Side-chain replacements in a minibinder against a Lonsdalea britannica NAD-binding protein

The target was an NAD-binding protein from the bacterium Lonsdalea britannica. Its site comprised two helical stretches, mixing nonpolar and charged side chains, and two adjoining loops.

Target sequence: MPPLLSFLSNGYAVMDSNQAAQAMKVINNYCEAVHLLVAAESILLAEKSGISQAALQKALPLGRGRSTYMEVMLNRYLHPTDQVSVPLAIRIKDLDLAHALFQERAIHSAFFDRVQRIYLNTAEALRPPQDQTACFAYLSQQSQQQEPEAEKWW

Starting binder: HLSEEEQEELMEELAEIMEKFLKEAEENPDKYSDMKIRMMENLYQYGKQLVSQFKKDPSEVDVNDMIEAHDVMIDFLNQ

Modelled complex:
């Protein structure tokens, strides 16, 4: 085999596995924050649509839209507690790390920006910020402060 | 599993980090935003909760969660 092809192949193989493992952790934690936020919005939407807690508990986890963090959010919604499972501060740190990784890779994401803003606004609006699931309380407060709903487009 | 001695050491470390952070915030009022102070308090209370939960039932607490809370508190202190 030509020495050049061996050299190029080894170039990728010498990357620090710790850097790759750290990037995977950052990406995973970003997914967790996103899935939790989607779950919080979805539960609020269901609540505003007149879907009962019993119906949510039975139906939502069975759909293809389910995620591990939808079940986390749903459980907290159904069984409120003062205990912290993941502090909101950890989710804010996770999103700061994700922001840095997006910048390092030159990926511009309006979606990421909106997700990060919601968590930061949750921390700003709620005192004391306790658990990652506090985003539900923030979103619920925002919906109660809105002007009367506009006429339906359908 | 953490021994009782290790739990006390972790609690003392968390308290020392929080004390240093609050002292720095007092001496340099513009260094830490109000949100950062609230997030640091959030982490401190969580760390205390984990140690208490571990004493009650070690199987319900992941030591890595304690380590992460500690490490993030250190990061906040040093920023």
């Amino acid at each position: 085999m030509p020495p050049l092809l061996s050299f190029l192949s080894n170039g990728y193989a010498v990357m620090d596995s710790n850097q790759a493992a750290q990037a995977m952790k950052v990406i995973n934690n970003y997914c967790e924050a996103v899935h939790l936020l989607v779950a919080a919005e979805s539960i609020l939407l269901a609540e505003k649509s007149g879907i009962s807690q019993a119906a949510l508990q039975k139906a939502l986890p069975l759909g293809r839209g389910r995620s591990t963090y939808m079940e986390v959010m749903l459980n907290r919604y159904l069984h409120p507690t003062d205990q912290v499972s993941v502090p909101l501060a950890i989710r804010i740190k996770d999103l700061d790390l994700a922001h840095a990784l997006f910048q390092e890779r030159a990926i511009h994401s309006a979606f990421f920006d909106r997700v990060q803003r919601i968590y930061l606004n949750t921390a700003e609006a709620l005192r004391p910020p306790q658990d990652q699931t506090a985003c539900f309380a923030y979103l619920s407060q925002q919906s109660q402060q809105q002007e009367p709903e506009a006429e339906k487009w359908w | 599993h953490l021994s009782e001695e290790e739990q006390e050491e972790l609690m003392e470390e968390l308290a020392e980090i929080m004390e240093k952070f609050l002292k720095e915030a007092e001496e340099n009022p513009d260094k830490y935003s109000d949100m950062k102070i609230r997030m640091m308090e959030n982490l401190y209370q969580y760390g205390k909760q984990l140690v208490s939960q571990f004493k009650k039932d070690p199987s319900e607490v992941d030591v890595n969660d304690m380590i992460e809370a500690h490490d993030v508190m250190i990061d906040f202190l040093n920023q």

The 79-residue binder faced the site with its second and third helices. Below, residues numbered up to 79 are the binder's, and all higher numbers are the target's. Every structure and change in binding was computed, and none was measured. Each design was made from, and compared with, the best so far, called the reference.

Design 1. Y46W+Q49R+V72L replaced Tyr46 and Gln49, which hydrogen-bonded to the target's loop backbone at Ser85 and Val84 respectively, and Val72, which touched Ile90 and Lys93. If tested, it was expected to come out far behind the reference. No reliable pose emerged. All three side chains grew, so crowding was one possible cause.

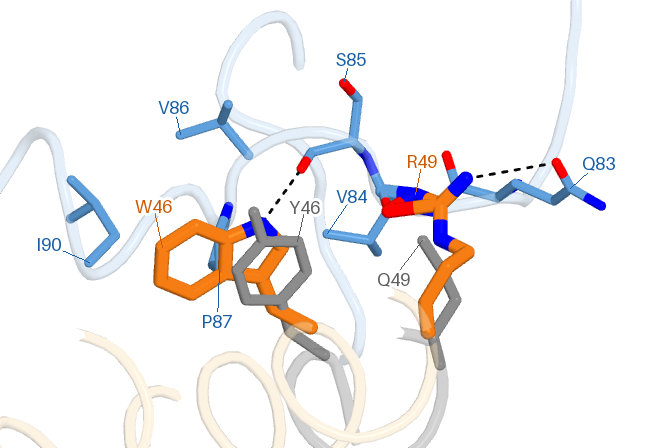
Y46W and Q49R near target Gln83, Val84 and Pro87, with old side chains gray, new ones orange and target residues blue. These views use one predicted model apiece and draw its polar contacts as dashes; some don't hold up in repeat predictions, and the text doesn't count them.

Design 2. Y46I+Q53L+E68L changed Tyr46, which lay on target Val84 and Pro87, Gln53, which grazed Gln83, and Glu68, which formed a salt bridge with Lys93. The prediction: a much worse binder. Its placement was uncertain, perhaps because both a ring and a charge pair were gone.

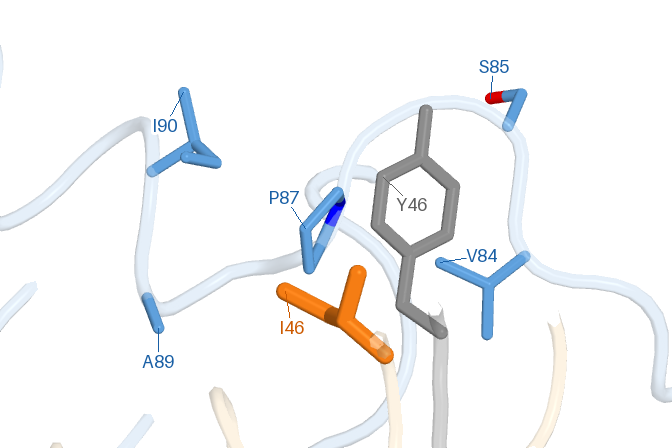
Y46I, overlaid on the reference pose, near target Val84 and Pro87.

Design 3. M35I+N42D altered Met35, which rested on target Leu120, Ala123 and Glu124, and Asn42, which hydrogen-bonded to the backbone of Leu88, Ala89 and Gln130. This variant was modelled as a far weaker binder than the reference. Ile35 kept only Glu124, Asp42 touched only Pro129, and binder Arg38 lost its hydrogen bond to Glu124. The missing backbone bonds probably mattered, though neither replacement was tried alone.

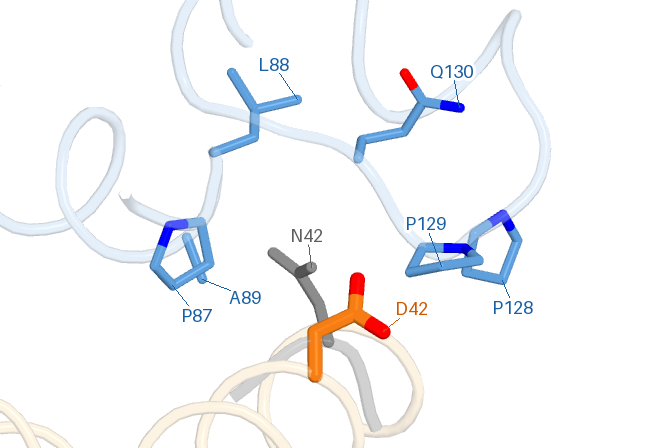
N42D near target Leu88, Ala89, Pro129 and Gln130.

Design 4. D34E+L43R+Y46F+E68D replaced Asp34, which had no steady contact, Leu43 on target Ala89 and Ile90, Tyr46 on Val84 and Pro87, and Glu68 beside Lys93. As computed, it was a large loss for binding. No dependable pose was found; arginine's charge may have been ill suited to the nonpolar patch under Leu43.

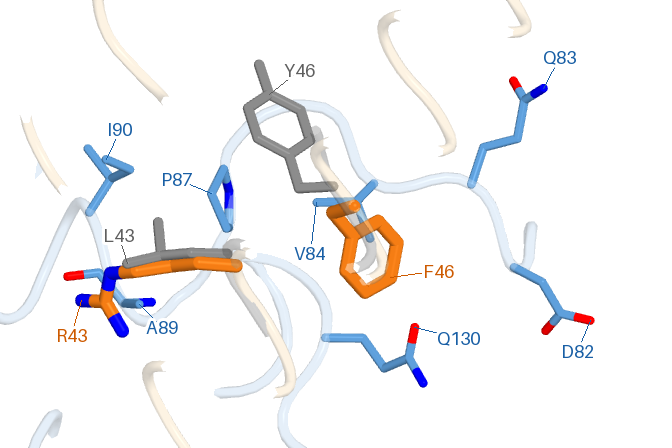
Y46F and L43R, overlaid on the reference pose, near target Pro87, Ala89 and Ile90.

Design 5. Y46Q+Q53H+V72E changed Tyr46 and Gln53 along the target's Gln83 to Pro87 loop, and Val72 on Ile90 and Lys93. Predicted binding moved sharply downward from the reference. The complex was poorly defined, plausibly because polar groups had replaced nonpolar packing surfaces at 46 and 72.

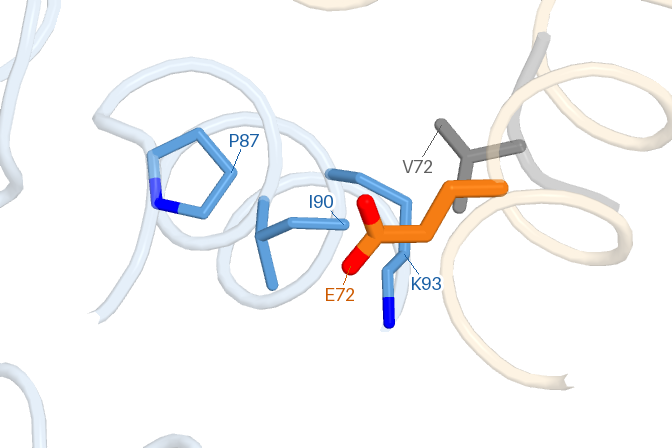
V72E, overlaid on the reference pose, near target Ile90 and Lys93.

Design 6. D34E+R38Q+Q53N replaced Arg38, which hydrogen-bonded to the backbone of target Glu124 and lay against Arg127, along with the peripheral Asp34 and Gln53. Relative to the reference, modelled binding deteriorated greatly. Without a trustworthy pose, the contacts offered no explanation.

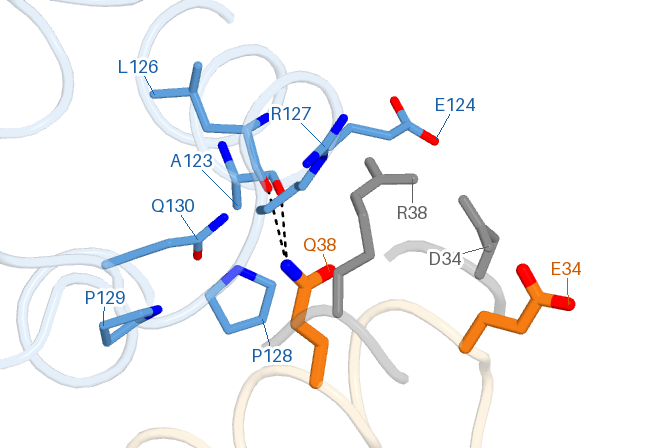
R38Q and D34E near target Glu124 and Arg127.

Design 7. M35I+Q45L changed Met35, on target Leu120, Ala123 and Glu124, and Gln45, which had no lasting partner. In a test, it was expected to finish ahead of the reference, and it became the new one. Ile35 kept Leu120 and Glu124, while Leu45 reached Pro128 and Pro129. Nearby, binder Met39 gained Leu88, Asn42 gained Pro128 and Leu43 gained Pro87. Leucine suits the nonpolar faces of proline rings, a likely source of the gain, although its effect was not isolated.

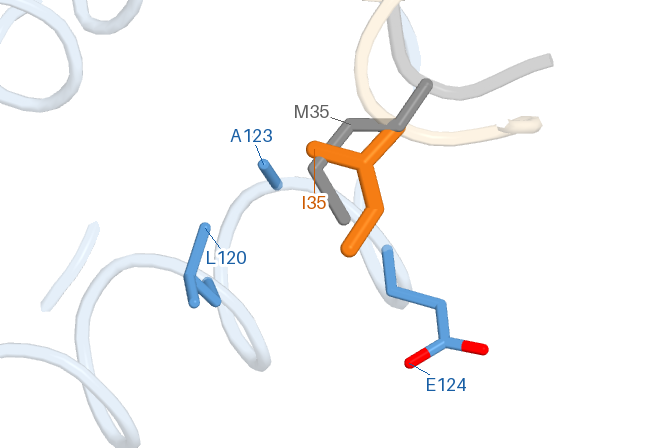
M35I near target Leu120, Ala123 and Glu124.

Design 8. I35R+R38N+M39I+V72P replaced Ile35 and Arg38 around target Glu124, Met39 among Leu88, Ala89, Ile92 and Ala123, and Val72 on Ile90 and Lys93. The computed result: a far worse binder. It could not be placed reliably. Proline may have disrupted the third helix, though any of the four could have contributed.

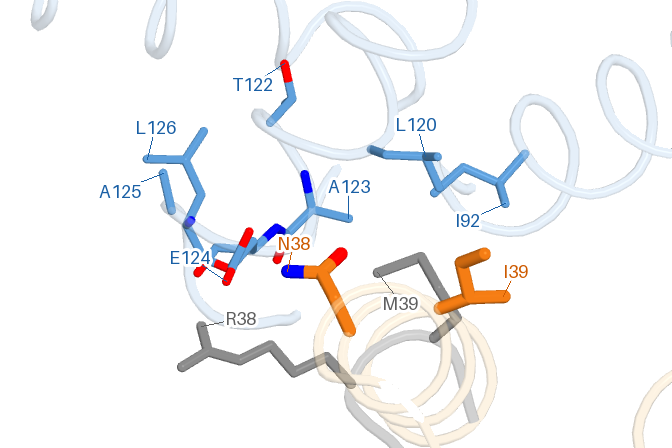
R38N and M39I, overlaid on the reference pose, near target Ile92, Ala123 and Glu124.

Design 9. K36S+R38L+Q53E altered Arg38, which touched target Glu124 and Pro128, Lys36, which had no steady partner, and Gln53, which brushed Gln83. This variant was predicted to be a weaker binder than the reference. Leu38 touched Glu124 without the hydrogen bond, and binder Ile35, Met39 and Asn42 lost Glu124, Leu88 and Pro128 respectively. Ser36 and Glu53 added no contacts, so looser packing may have been the cost.

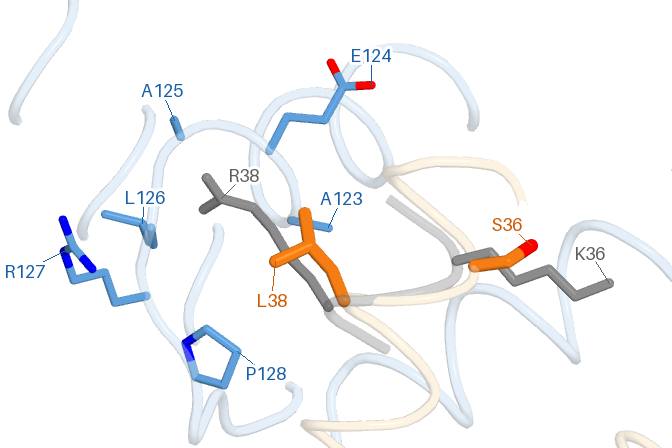
R38L and K36S near target Glu124 and Pro128.

Design 10. R38Q+M39I+L43Y changed Arg38 at target Glu124, Met39 between the target helices, and Leu43 on Pro87, Ala89 and Ile90. By prediction, it was a heavy loss for binding. No clear pose resulted; branched isoleucine and bulky tyrosine may have fitted the centre of the site poorly.

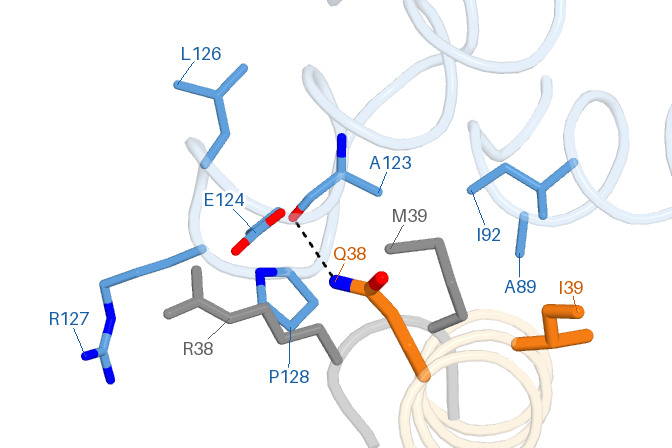
M39I and R38Q near target Ala89, Ile92 and Glu124.

Design 11. N42R+Y46E replaced Asn42, bonded to the target backbone at Leu88, Ala89 and Gln130, and Tyr46, on Val84 and Pro87. Computed binding fell far below the reference, and the pose was uncertain. Arginine was probably too long for asparagine's niche, and glutamate a poor cover for nonpolar residues.

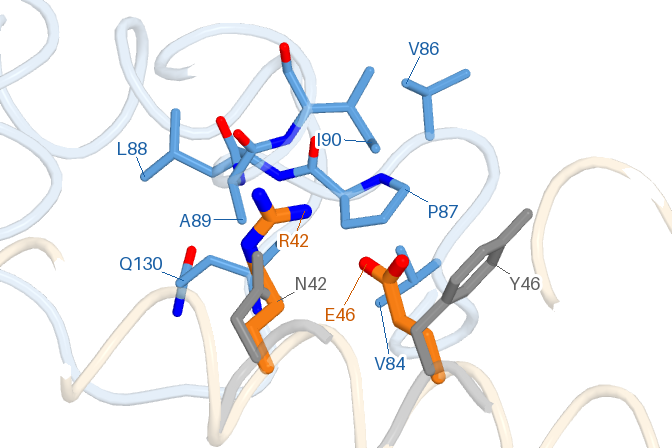
N42R and Y46E, overlaid on the reference pose, near target Val84, Pro87 and Ala89.

Design 12. I17D+K31N+D34R changed Ile17 in the first helix, Lys31 in a loop and Asp34 in the second helix, none in steady contact with the target. Predicted binding improved, and this design became the reference. Arg34 formed a salt bridge with target Glu124, binder Phe76 gained Lys93, and Ile35 lost Leu120. Swapping a negative charge for a positive one near Glu124 plausibly helped, though Asp17 and Asn31, still off the interface, could have acted indirectly.

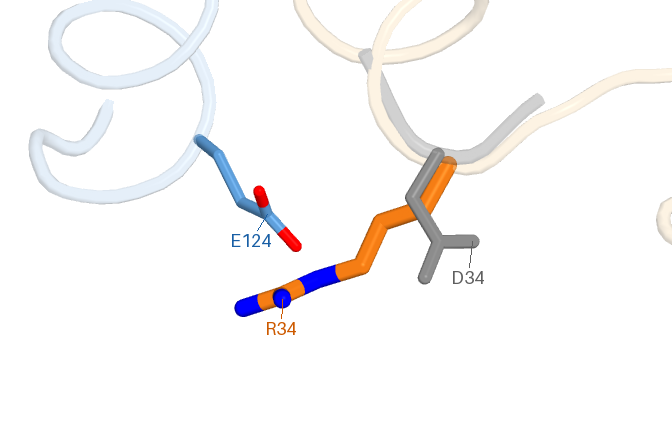
D34R near target Glu124.

Design 13. E4I+R38L+N42D+M73F replaced Arg38, bonded to the backbone of target Ala123 and Glu124 and close to Arg127, and Asn42, bonded to that of Leu88, Ala89 and Gln130. Glu4 and Met73 had no steady contacts. If tested, it was expected to come out ahead, and it became the reference. Leu38 lay on Glu124 and Pro128, and Asp42 kept asparagine's bonds, while Ile4 and Phe73 stayed off the target. Binder Ile35 shifted from Glu124 to Leu120 and Phe76 gained Ile92, but Arg34 lost its salt bridge and Val72 lost Ile90. Leucine may have relieved repulsion from Arg127, and aspartate suits the free backbone NH groups at a helix's start. Both had appeared in losing designs, so any benefit apparently depended on context.

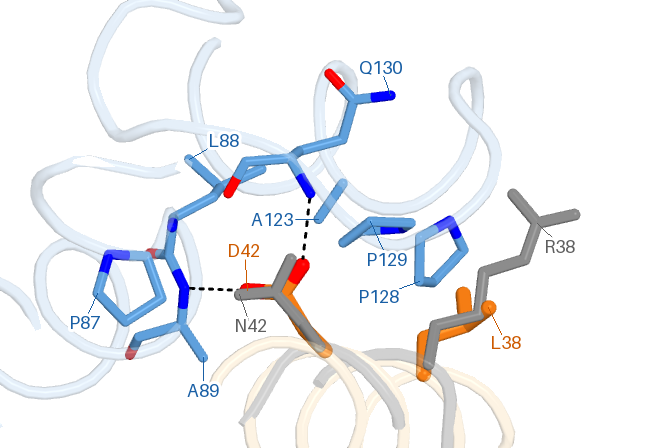
N42D and R38L near target Leu88, Ala89, Pro128 and Gln130.

Design 14. I35V+D42I+Y46L changed Ile35 on target Leu120, the backbone-bonding Asp42, and Tyr46 on Val84 and Pro87. The modelled outcome: a much worse binder. No convincing pose remained, perhaps because an isoleucine side chain cannot form hydrogen bonds.

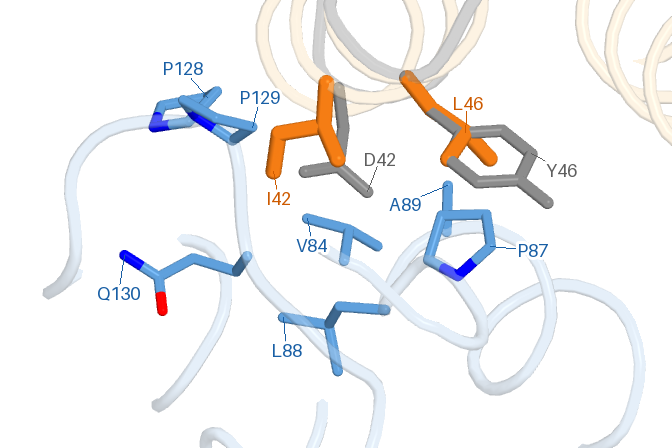
D42I and Y46L, overlaid on the reference pose, near target Val84, Leu88 and Ala89.

Design 15. L38F+L43M+L45V+Y46K replaced Leu38 and Leu45, which shared target Pro128, and Leu43 and Tyr46, which shared Pro87. This variant was computed to be a far weaker binder than the reference. Its position was unresolved; disturbed packing on both loops was a possible cause.

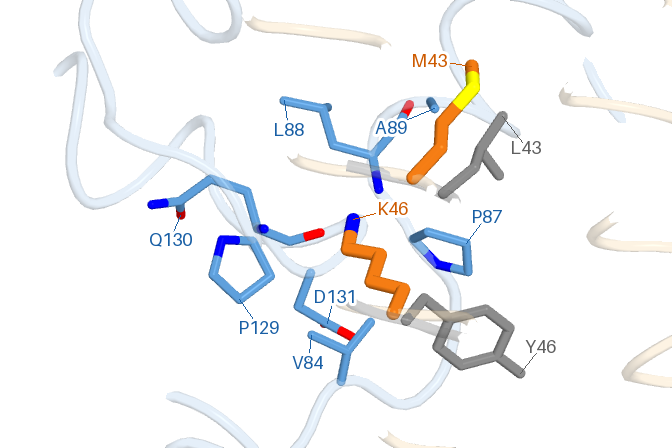
Y46K and L43M, overlaid on the reference pose, near target Val84, Pro87 and Ala89.

Design 16. R34K+M66A altered Arg34, now hydrogen-bonded to the backbone of target Glu124, and Met66, which had no regular contact. As modelled, it made little difference to binding, and the reference stayed. Neither new residue held a steady contact, suggesting that Arg34's bond was dispensable here.

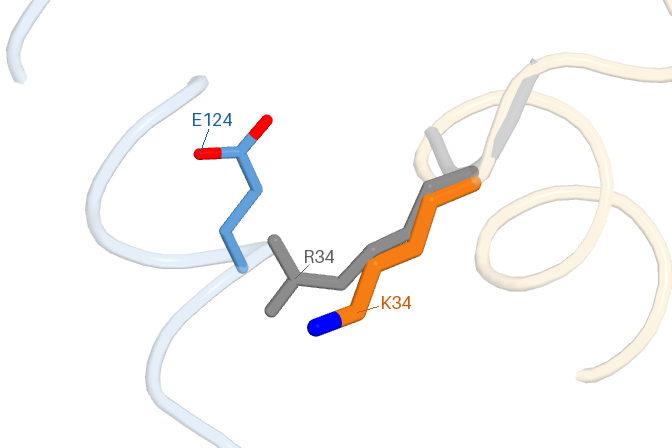
R34K near target Glu124.

Design 17. L38W+Q49I+F76R changed Leu38 on target Glu124 and Pro128, Gln49 on Gln83 and Val84, and Phe76 on Ala89, Ile92 and Lys93. Predicted binding moved steeply downward. Trp38 reached Leu88, Ala89 and Gln130 and bonded to the backbone of Ala123 and Leu126, while binder Met39 lost Ala123. Ile49 touched Val84 without glutamine's hydrogen bond, and Arg76 traded the ring's packing for a salt bridge with Asp96. The new contacts apparently did not repay those lost.

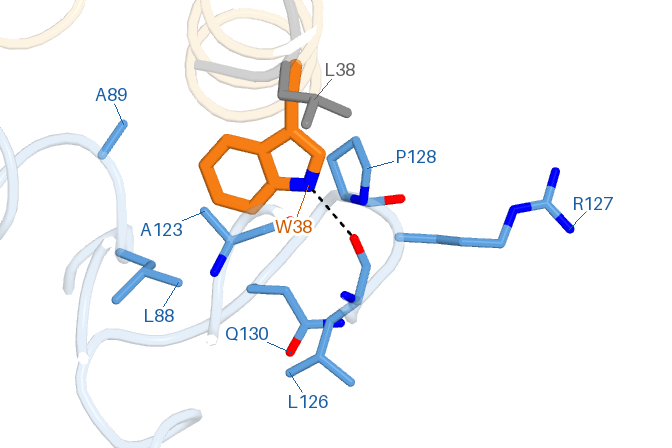
L38W near target Leu88, Ala123, Leu126 and Pro128.

Design 18. M39I+D42I+L45A+F76L replaced Met39 and Phe76, both on target Ala89 and Ile92, the backbone-bonding Asp42, and Leu45 on Pro128 and Pro129. Relative to the reference, computed binding deteriorated severely. Ile39 missed Ala123, Ile42 packed without hydrogen bonds, Ala45 kept only Pro129, and Leu76 had no steady contact. Shorter reach and lost backbone bonds probably both contributed.

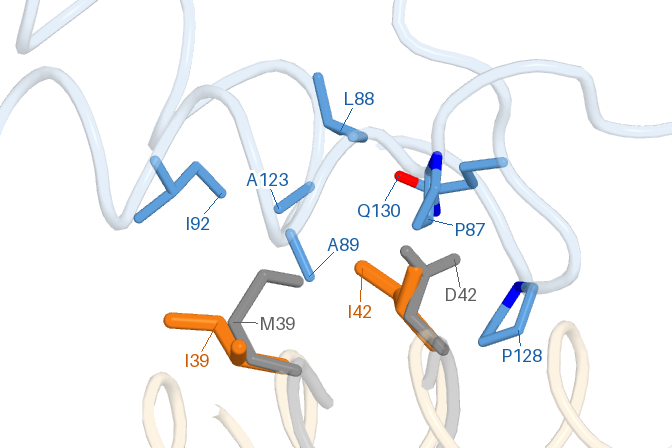
D42I and M39I near target Ala89, Ile92, Ala123 and Gln130.

The best overall was design 13, predicted to bind far better than the start, with a confidently modelled interface. It carried E4I+I17D+K31N+D34R+M35I+R38L+N42D+Q45L+M73F.

Final binder: HLSIEEQEELMEELAEDMEKFLKEAEENPDNYSRIKILMMEDLYLYGKQLVSQFKKDPSEVDVNDMIEAHDVFIDFLNQ

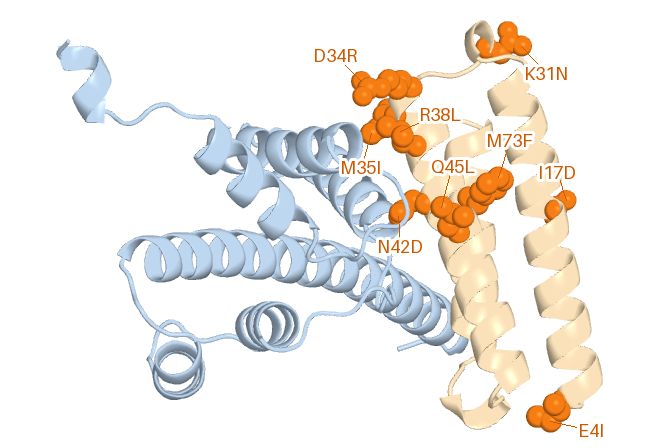
The whole final complex, target pale blue and binder pale orange, with side chains that differ from the start as orange spheres.

The predictions favored a short hydrogen-bond acceptor at binder position 42, Asp or Asn, seated against the target backbone at Leu88, Ala89 and Gln130. Around it they favored nonpolar packing: Met39 and Phe76 on Ala89 and Ile92, Leu43 and Tyr46 on Pro87, Leu38 and Leu45 on Pro128, and Ile35 on Leu120. At the edges, Gln49 bonded to the backbone of Val84, Glu68 and Val72 lay against Ile90 and Lys93, and either Arg or Lys served at 34. They disfavored designs that replaced Tyr46, put isoleucine at 39, isoleucine or arginine at 42 or an aromatic ring at 38, or brought charge to 43, 72 or 76. Because replacements always came in groups, each of these preferences remained an inference.